Q: The target is an RRM domain-containing protein from Jeongeupia, possibly just one domain of it, and the starting design is a 94-residue minibinder.

Target sequence: MTAILIGNLPPETSADDVRTLFTDLGMSAEVSDVTIAEGLGEKLAASVTIACSSAAAEVLVQKLNGHFWNGRELNASYNPFGQ

Starting design: NLALRIASKIDDILIKLILINIYMIKKSKRMIRRYRRMKRNGQDAQAMAETGMTAGQQVRLNKRILRISKRGLRIARRLLRILKRIHRALKAAQ

A model of the two together, with the target as the first chain:
């Protein structure tokens, strides 16, 4: 299991919206958890747990980082404690 | 405004810390359940092969991780509440 952190999500992004983002990027691995956090209220972040290899997770992070989605440039990083 | 930019960067850090601690709470709870079962079933050889530790050692380690992660989550949430007050004051002065 690998965890990815996604930042700069639009306000009111749901866990289902995040799952759809992964499906639209062609991710076939099962997403087992999506956790969303709100900071100052101008953007959201999510932690996504995926059943994939670390190599596949790095490719996915590279695809997500800088990806333009719903009017925003997303950022992504690997959860250093996800193994 | 420099102050607002700094607050935004701190927000990014705190949100990620909150998410990391939530992840570790969930993971440590799963590991505790798994290795308690393995301990009951006498499966230390399997636990050693998987982790280099006995099932009992894994339970104790994950209980410690769980406690640390719960504290980390509380601290990150408290810092975020403080940041929200500062952010409101900065916006009002704008």
């Amino acid at each position: 299991m690998t965890a990815i952190l996604i930042g700069n999500l639009p306000p009111e992004t749901s866990a289902d919206d995040v799952r759809t983002l992964f499906t639209d990027l062609g991710m076939s691995a099962e997403v087992s958890d999506v956790t969303i956090a709100e900071g100052l209220g101008e953007k959201l972040a999510a932690s996504v747990t995926i059943a994939c290899s670390s190599a596949a997770a790095e490719v996915l992070v590279q695809k997500l980082n800088g990806h333009f989605w719903n009017g925003r440039e997303l950022n992504a990083s690997y959860n250093p404690f996800g193994q | 405004n420099l102050a607002l930019r700094i607050a935004s960067k701190i927000d990014d850090i705190l949100i990620k810390l909150i998410l990391i601690n939530i992840y570790m709470i969930k993971k440590s709870k799963r590991m505790i359940r798994r290795y308690r079962r393995m301990k009951r079933n006498g499966q230390d050889a399997q636990a050693m092969a998987e982790t280099g530790m006995t099932a009992g050692q894994q339970v104790r380690l994950n209980k410690r991780i769980l406690r640390i992660s719960k504290r980390g989550l509380r601290i990150a949430r408290r810092l975020l509440r403080i940041l929200k007050r500062i952010h409101r004051a900065l916006k009002a002065a704008q």

How does the binder sit on the target?

A: The structures and outcomes here all come from a model's predictions and scoring, not from measurement. The binder's first helix lies across the target's strands, with binder L19 in the middle and I15, I20 and Y23 nearby. Binder D12 and K26 form salt bridges with target K43 and D33, respectively. The target loop containing G39 and L40 meets binder D11, along with L80, L83 and H87 of the third helix.

Q: What does the replacement L80Y do?

A: Binder L80 rests against target G39. With tyrosine there, computed binding goes down sharply. Y80 touches target G39 and L40 and hydrogen bonds to the backbone of E38 and L40, so the contacts alone do not explain the drop. The ring may be too bulky to sit comfortably beside this loop. The starting sequence remains the working design.

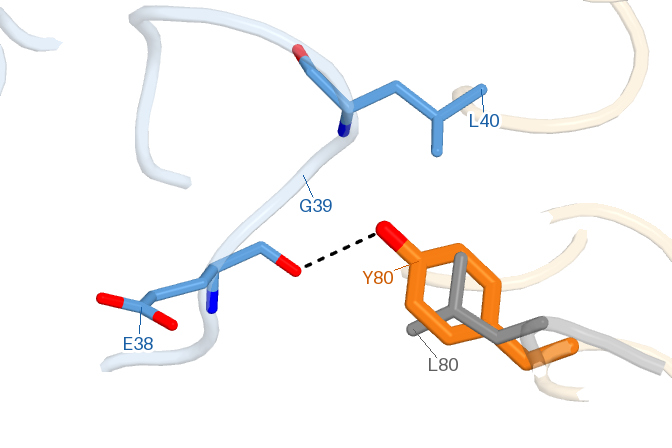
Binder replacement L80Y, with the old side chain in gray, the new one in orange, and target E38, G39 and L40 in blue. Throughout, dashed lines are the polar contacts of just the one model drawn; the text counts only contacts that most of the models share.

Q: What about D11T, in the first helix?

A: Binder D11 lies against target G39 and L40 and hydrogen bonds to the L40 backbone. This variant is inferior by the score, so D11 stays. Threonine still touches both residues, but the hydrogen bond disappears, and binder I15, L80 and L83 lose contact with target A37, G39 and L40, respectively. The aspartate probably helps hold the loop where both helices can reach it.

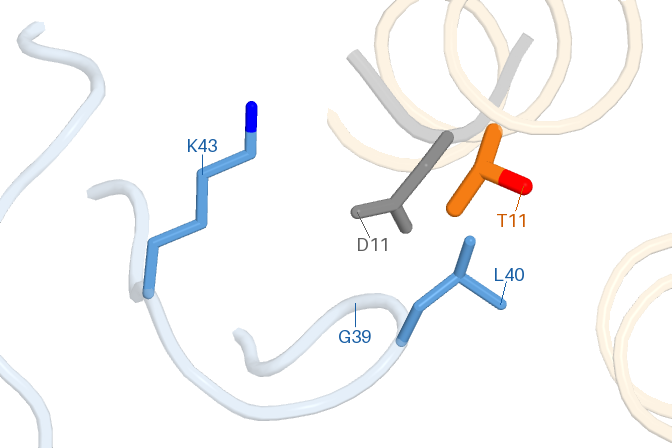
D11T beside target G39, L40 and K43.

Q: How does S8T fare?

A: Binder S8 only grazes target K43. Computed binding is about the same, and the replacement is not kept. Threonine makes the same glancing contact, so its extra methyl group seems to add little.

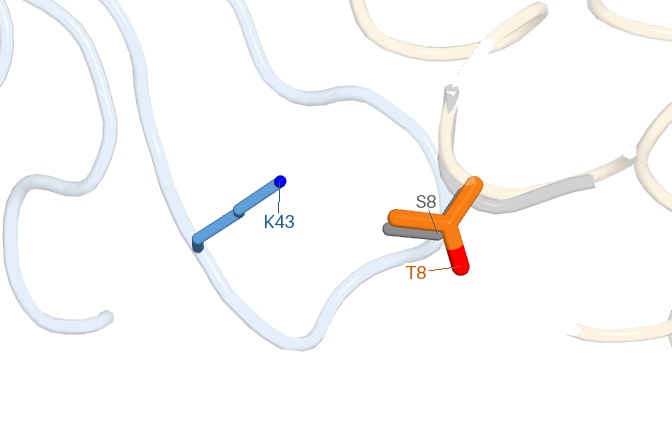
S8T next to target K43.

Q: What happens with Y23R/K26R?

A: Binder Y23 touches target A3 and G82, while binder K26 pairs with target D33 and hydrogen bonds to T35. The variant is far inferior by the score and is dropped. R26 preserves both of the lysine's interactions. R23 keeps target A3 and gains a hydrogen bond to T49, but loses G82. Removing the aromatic ring is a plausible cause, though the effects of the two replacements cannot be separated.

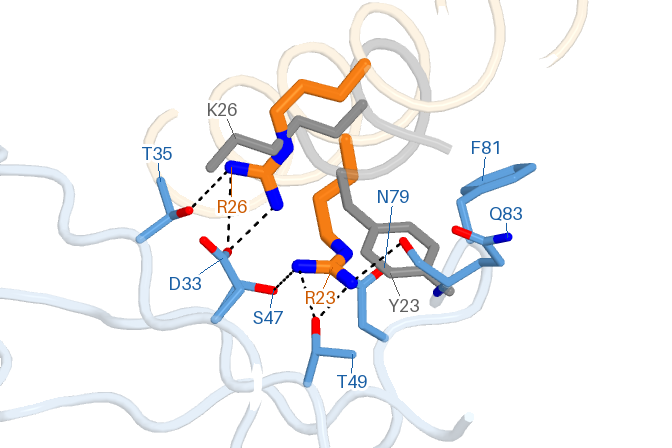
Y23R/K26R with target residues including D33, T35, T49 and F81.

Q: And I15V?

A: Binder I15 sits against target A37, G39 and A45, where the strands meet the loop. Computed binding goes up, and I15V enters the working design. Valine retains only the contact with A37, so added contact is not the explanation. Isoleucine may fit awkwardly here, a strain that losing one carbon could ease.

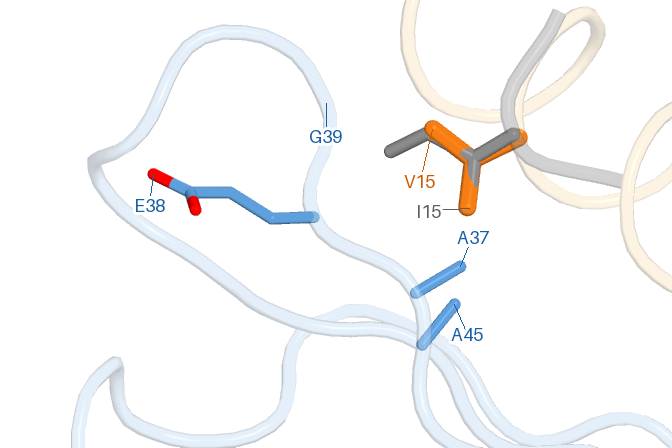
I15V among target A37, E38, G39 and A45.

Q: With V15 in place, what does L4F/K9L do?

A: Binder L4 and K9, early in the first helix, have no lasting contact with the target. The variant is about level with the working design and is not adopted. Neither new side chain engages the target, which probably explains why.

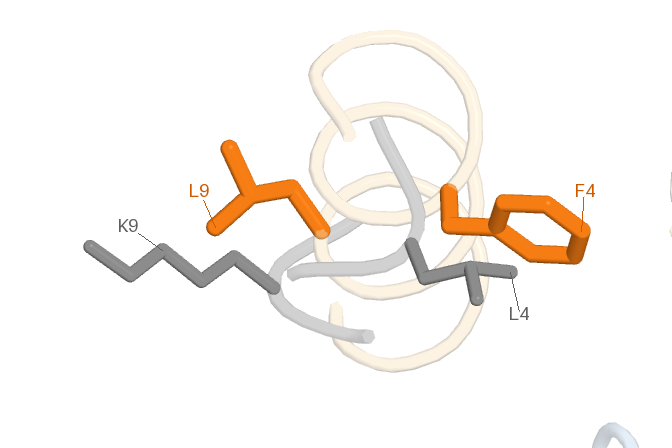
L4F/K9L, with no target residue close enough to be drawn.

Q: What about L4F alone?

A: This changes only the leucine, which lies clear of the target. Computed binding is again essentially unchanged, and L4 stays. The phenylalanine finds no partner, and the result argues against the paired replacements having cancelled each other out.

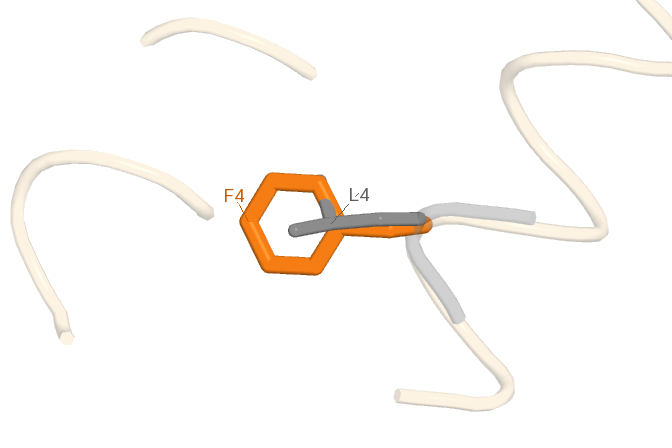
L4F, with no target residue near enough to show.

Q: How does D11Y turn out?

A: Binder D11 still touches target G39 and L40 and bonds to the L40 backbone. Computed binding goes down steeply, so the aspartate is retained. Tyrosine touches target G39, L40 and K43, and bonds to the backbone of E38 instead. Binder L80 shifts from target G39 to E38, and binder K84 gains a salt bridge with E38. Both threonine and tyrosine lose the bond to L40, which suggests that it matters more than these added contacts.

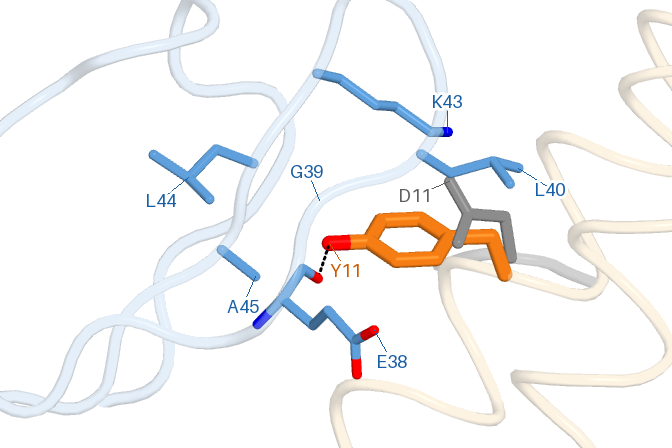
D11Y with target residues including E38, G39, L40 and K43.

Q: What does A7L/S8E change?

A: Binder A7 brushes target L40, and in the working design binder S8 now hydrogen bonds to target K43. The score hardly moves, and neither replacement is kept. L7 still only skims L40, while E8 makes no persistent contact, despite having a charge opposite to that of K43. The serine's hydrogen bond appears dispensable, at least in this pairing.

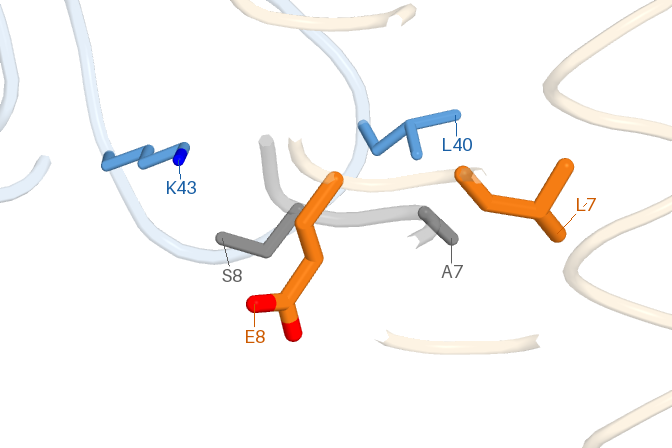
A7L/S8E near target L40 and K43.

Q: What about Q58M?

A: Binder Q58 is in the third helix, off the interface. Computed binding holds steady, and Q58 stays. Methionine does not engage the target either, so its greater hydrophobicity presumably goes unused.

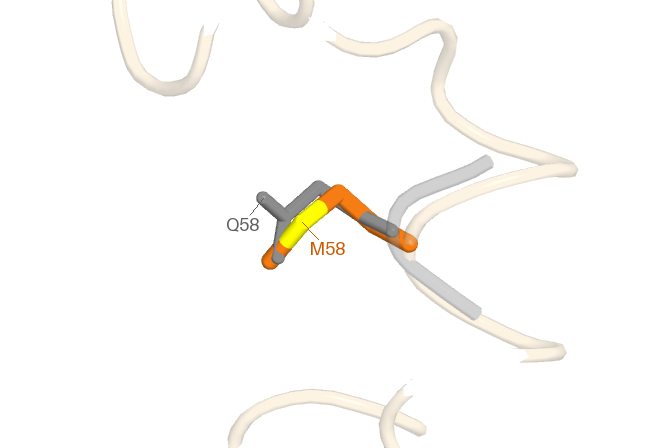
Q58M, with no target residue within drawing range.

Q: And R77K, in the same helix?

A: Binder R77 has no regular partner on the target. The variant is comparable by the score and is not carried forward. Lysine keeps the positive charge and also stays out of contact, so the target probably sees little difference.

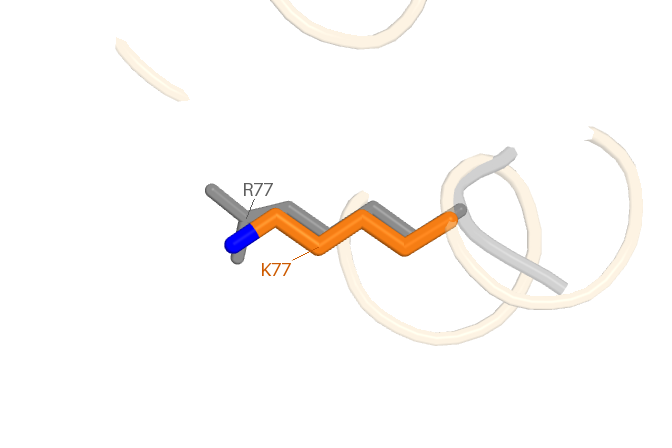
R77K, with the target too distant to be drawn.

Q: How does K27R fare?

A: Binder K27 hydrogen bonds to the backbone of target Q83 in the starting design, but merely grazes F81 in the working design. Computed binding is about the same, and lysine stays. Arginine settles on no target residue, suggesting that this edge of the interface contributes little.

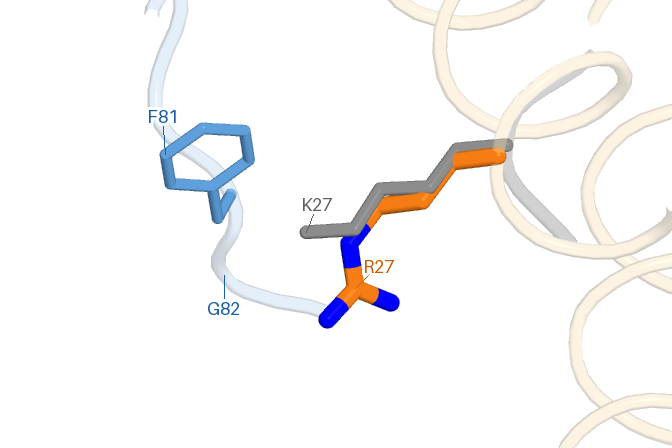
K27R near target F81 and G82.

Q: What does K9L do by itself?

A: Binder K9 makes no sustained contact with the target. The variant roughly ties with the working design, which is left as it is. Leucine makes none either, and as with L4F/K9L, the charge here seems unimportant to predicted binding.

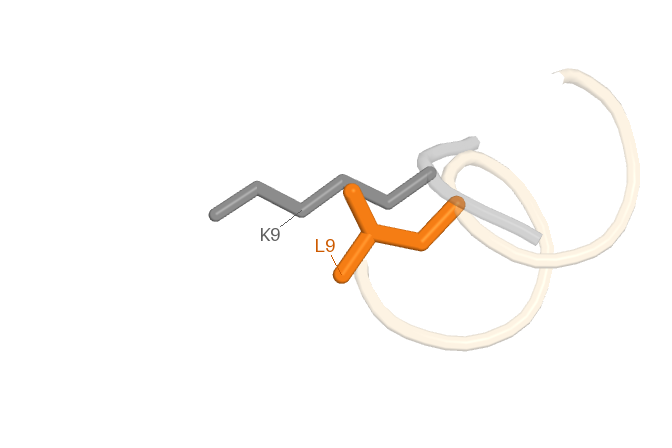
K9L, with no target residue close enough to appear.

Q: What happens with V15I/L19T?

A: Binder V15 touches target A37, while binder L19 nestles among target L5, T35, A37, A45, A46 and S47. The variant is inferior by the score and is set aside. I15 reaches target A37, E38, K43, L44 and A45, and binder D12 and I18 gain packing against target K43 and A37, respectively. T19, however, loses L5, T35 and S47. Either replacement could be responsible, since one reverses an earlier gain and the other shrinks a central side chain.

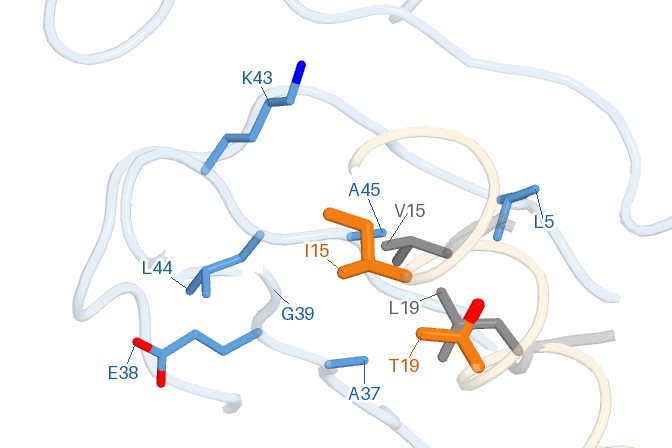
V15I/L19T with target residues including L5, A37, K43 and A45.

Q: What about V15M/R36K?

A: Binder V15 touches only target A37, and binder R36, farther along the first helix, has no stable target contact. Computed binding goes up, and both replacements join the working design. M15 extends across target A37, E38, G39, K43, L44 and A45, and binder H87 gains a hydrogen bond to target E42. K36 stays off the interface, so methionine is the likelier contributor, though no variant isolates it. Reach alone is probably insufficient, since isoleucine also touches more than valine yet fares worse. Methionine is flexible and unbranched, and may follow this surface without the strain of a branched side chain of similar size.

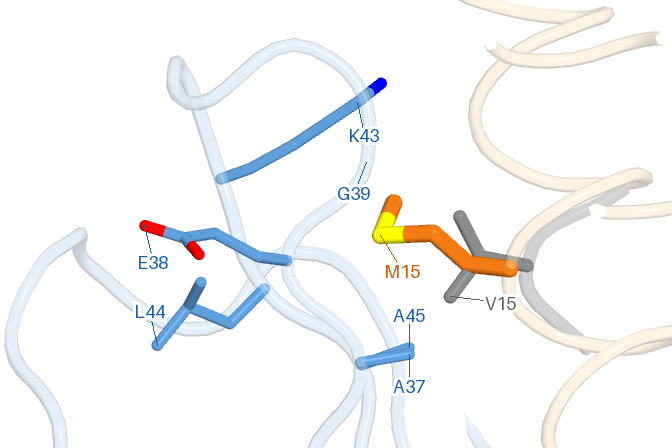
V15M among target A37, E38, G39, K43, L44 and A45.

Q: With M15 in place, what does L19T do?

A: Binder L19 still spans target L5, T35, A37, A45, A46 and S47. Computed binding goes down, so leucine is retained. Threonine keeps only T35, A46 and S47, although binder I18 picks up target A37. This time the loss can be assigned to L19T, probably because a short, polar side chain covers this largely nonpolar patch poorly.

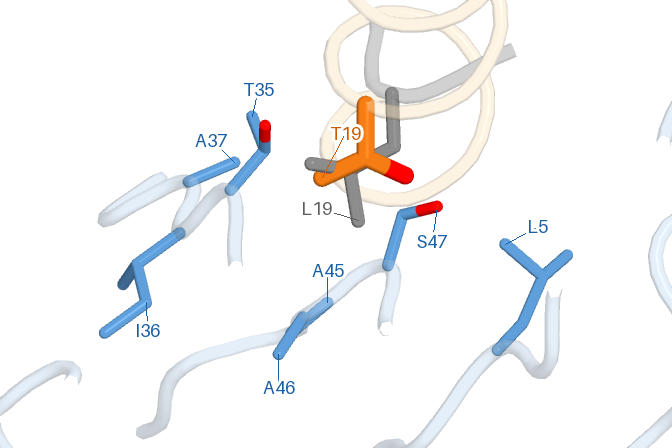
L19T with target residues including L5, T35, A37, A45 and S47.

Q: Which design is best overall?

A: It is the starting design with I15M/R36K. It is far superior to the start by the score, and its interface is predicted with confidence.

Final design: NLALRIASKIDDILMKLILINIYMIKKSKRMIRRYKRMKRNGQDAQAMAETGMTAGQQVRLNKRILRISKRGLRIARRLLRILKRIHRALKAAQ

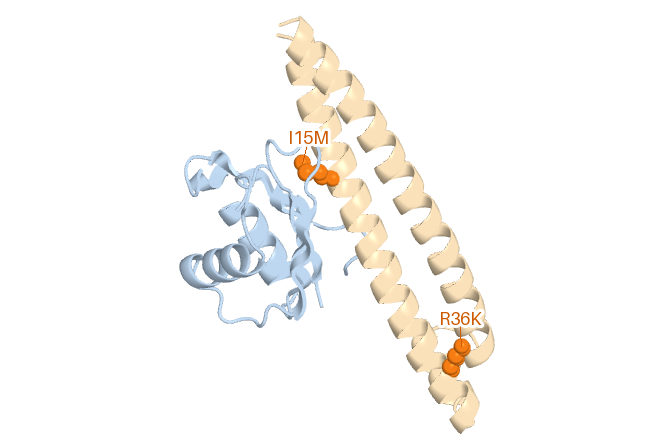
The whole final complex, with the target in pale blue, the binder in pale orange, and binder M15 and K36 as orange spheres.

Q: What does this target want from a binder?

A: The predictions favor a helix that lays nonpolar side chains across the target's strands. Leucine suits binder position 19, and flexible methionine appears to suit position 15, where valine is also preferred to isoleucine. At binder position 11 they favor aspartate, bonded to the backbone of target L40, with binder L80, L83 and H87 lying against the same loop.

Around that core, the best model has binder I20 and M24 against target F81, and binder Y23 against target A3 and G82. Salt bridges join binder D12, K26 and K91 to target K43, D33 and E42, respectively. None of these surrounding positions is tested alone.

The predictions disfavor threonine at binder position 11 or 19, tyrosine at 11 or 80, and paired arginines at 23 and 26, even where new hydrogen bonds appear. Variants confined to the fringe of the interface or beyond leave computed binding about where it is.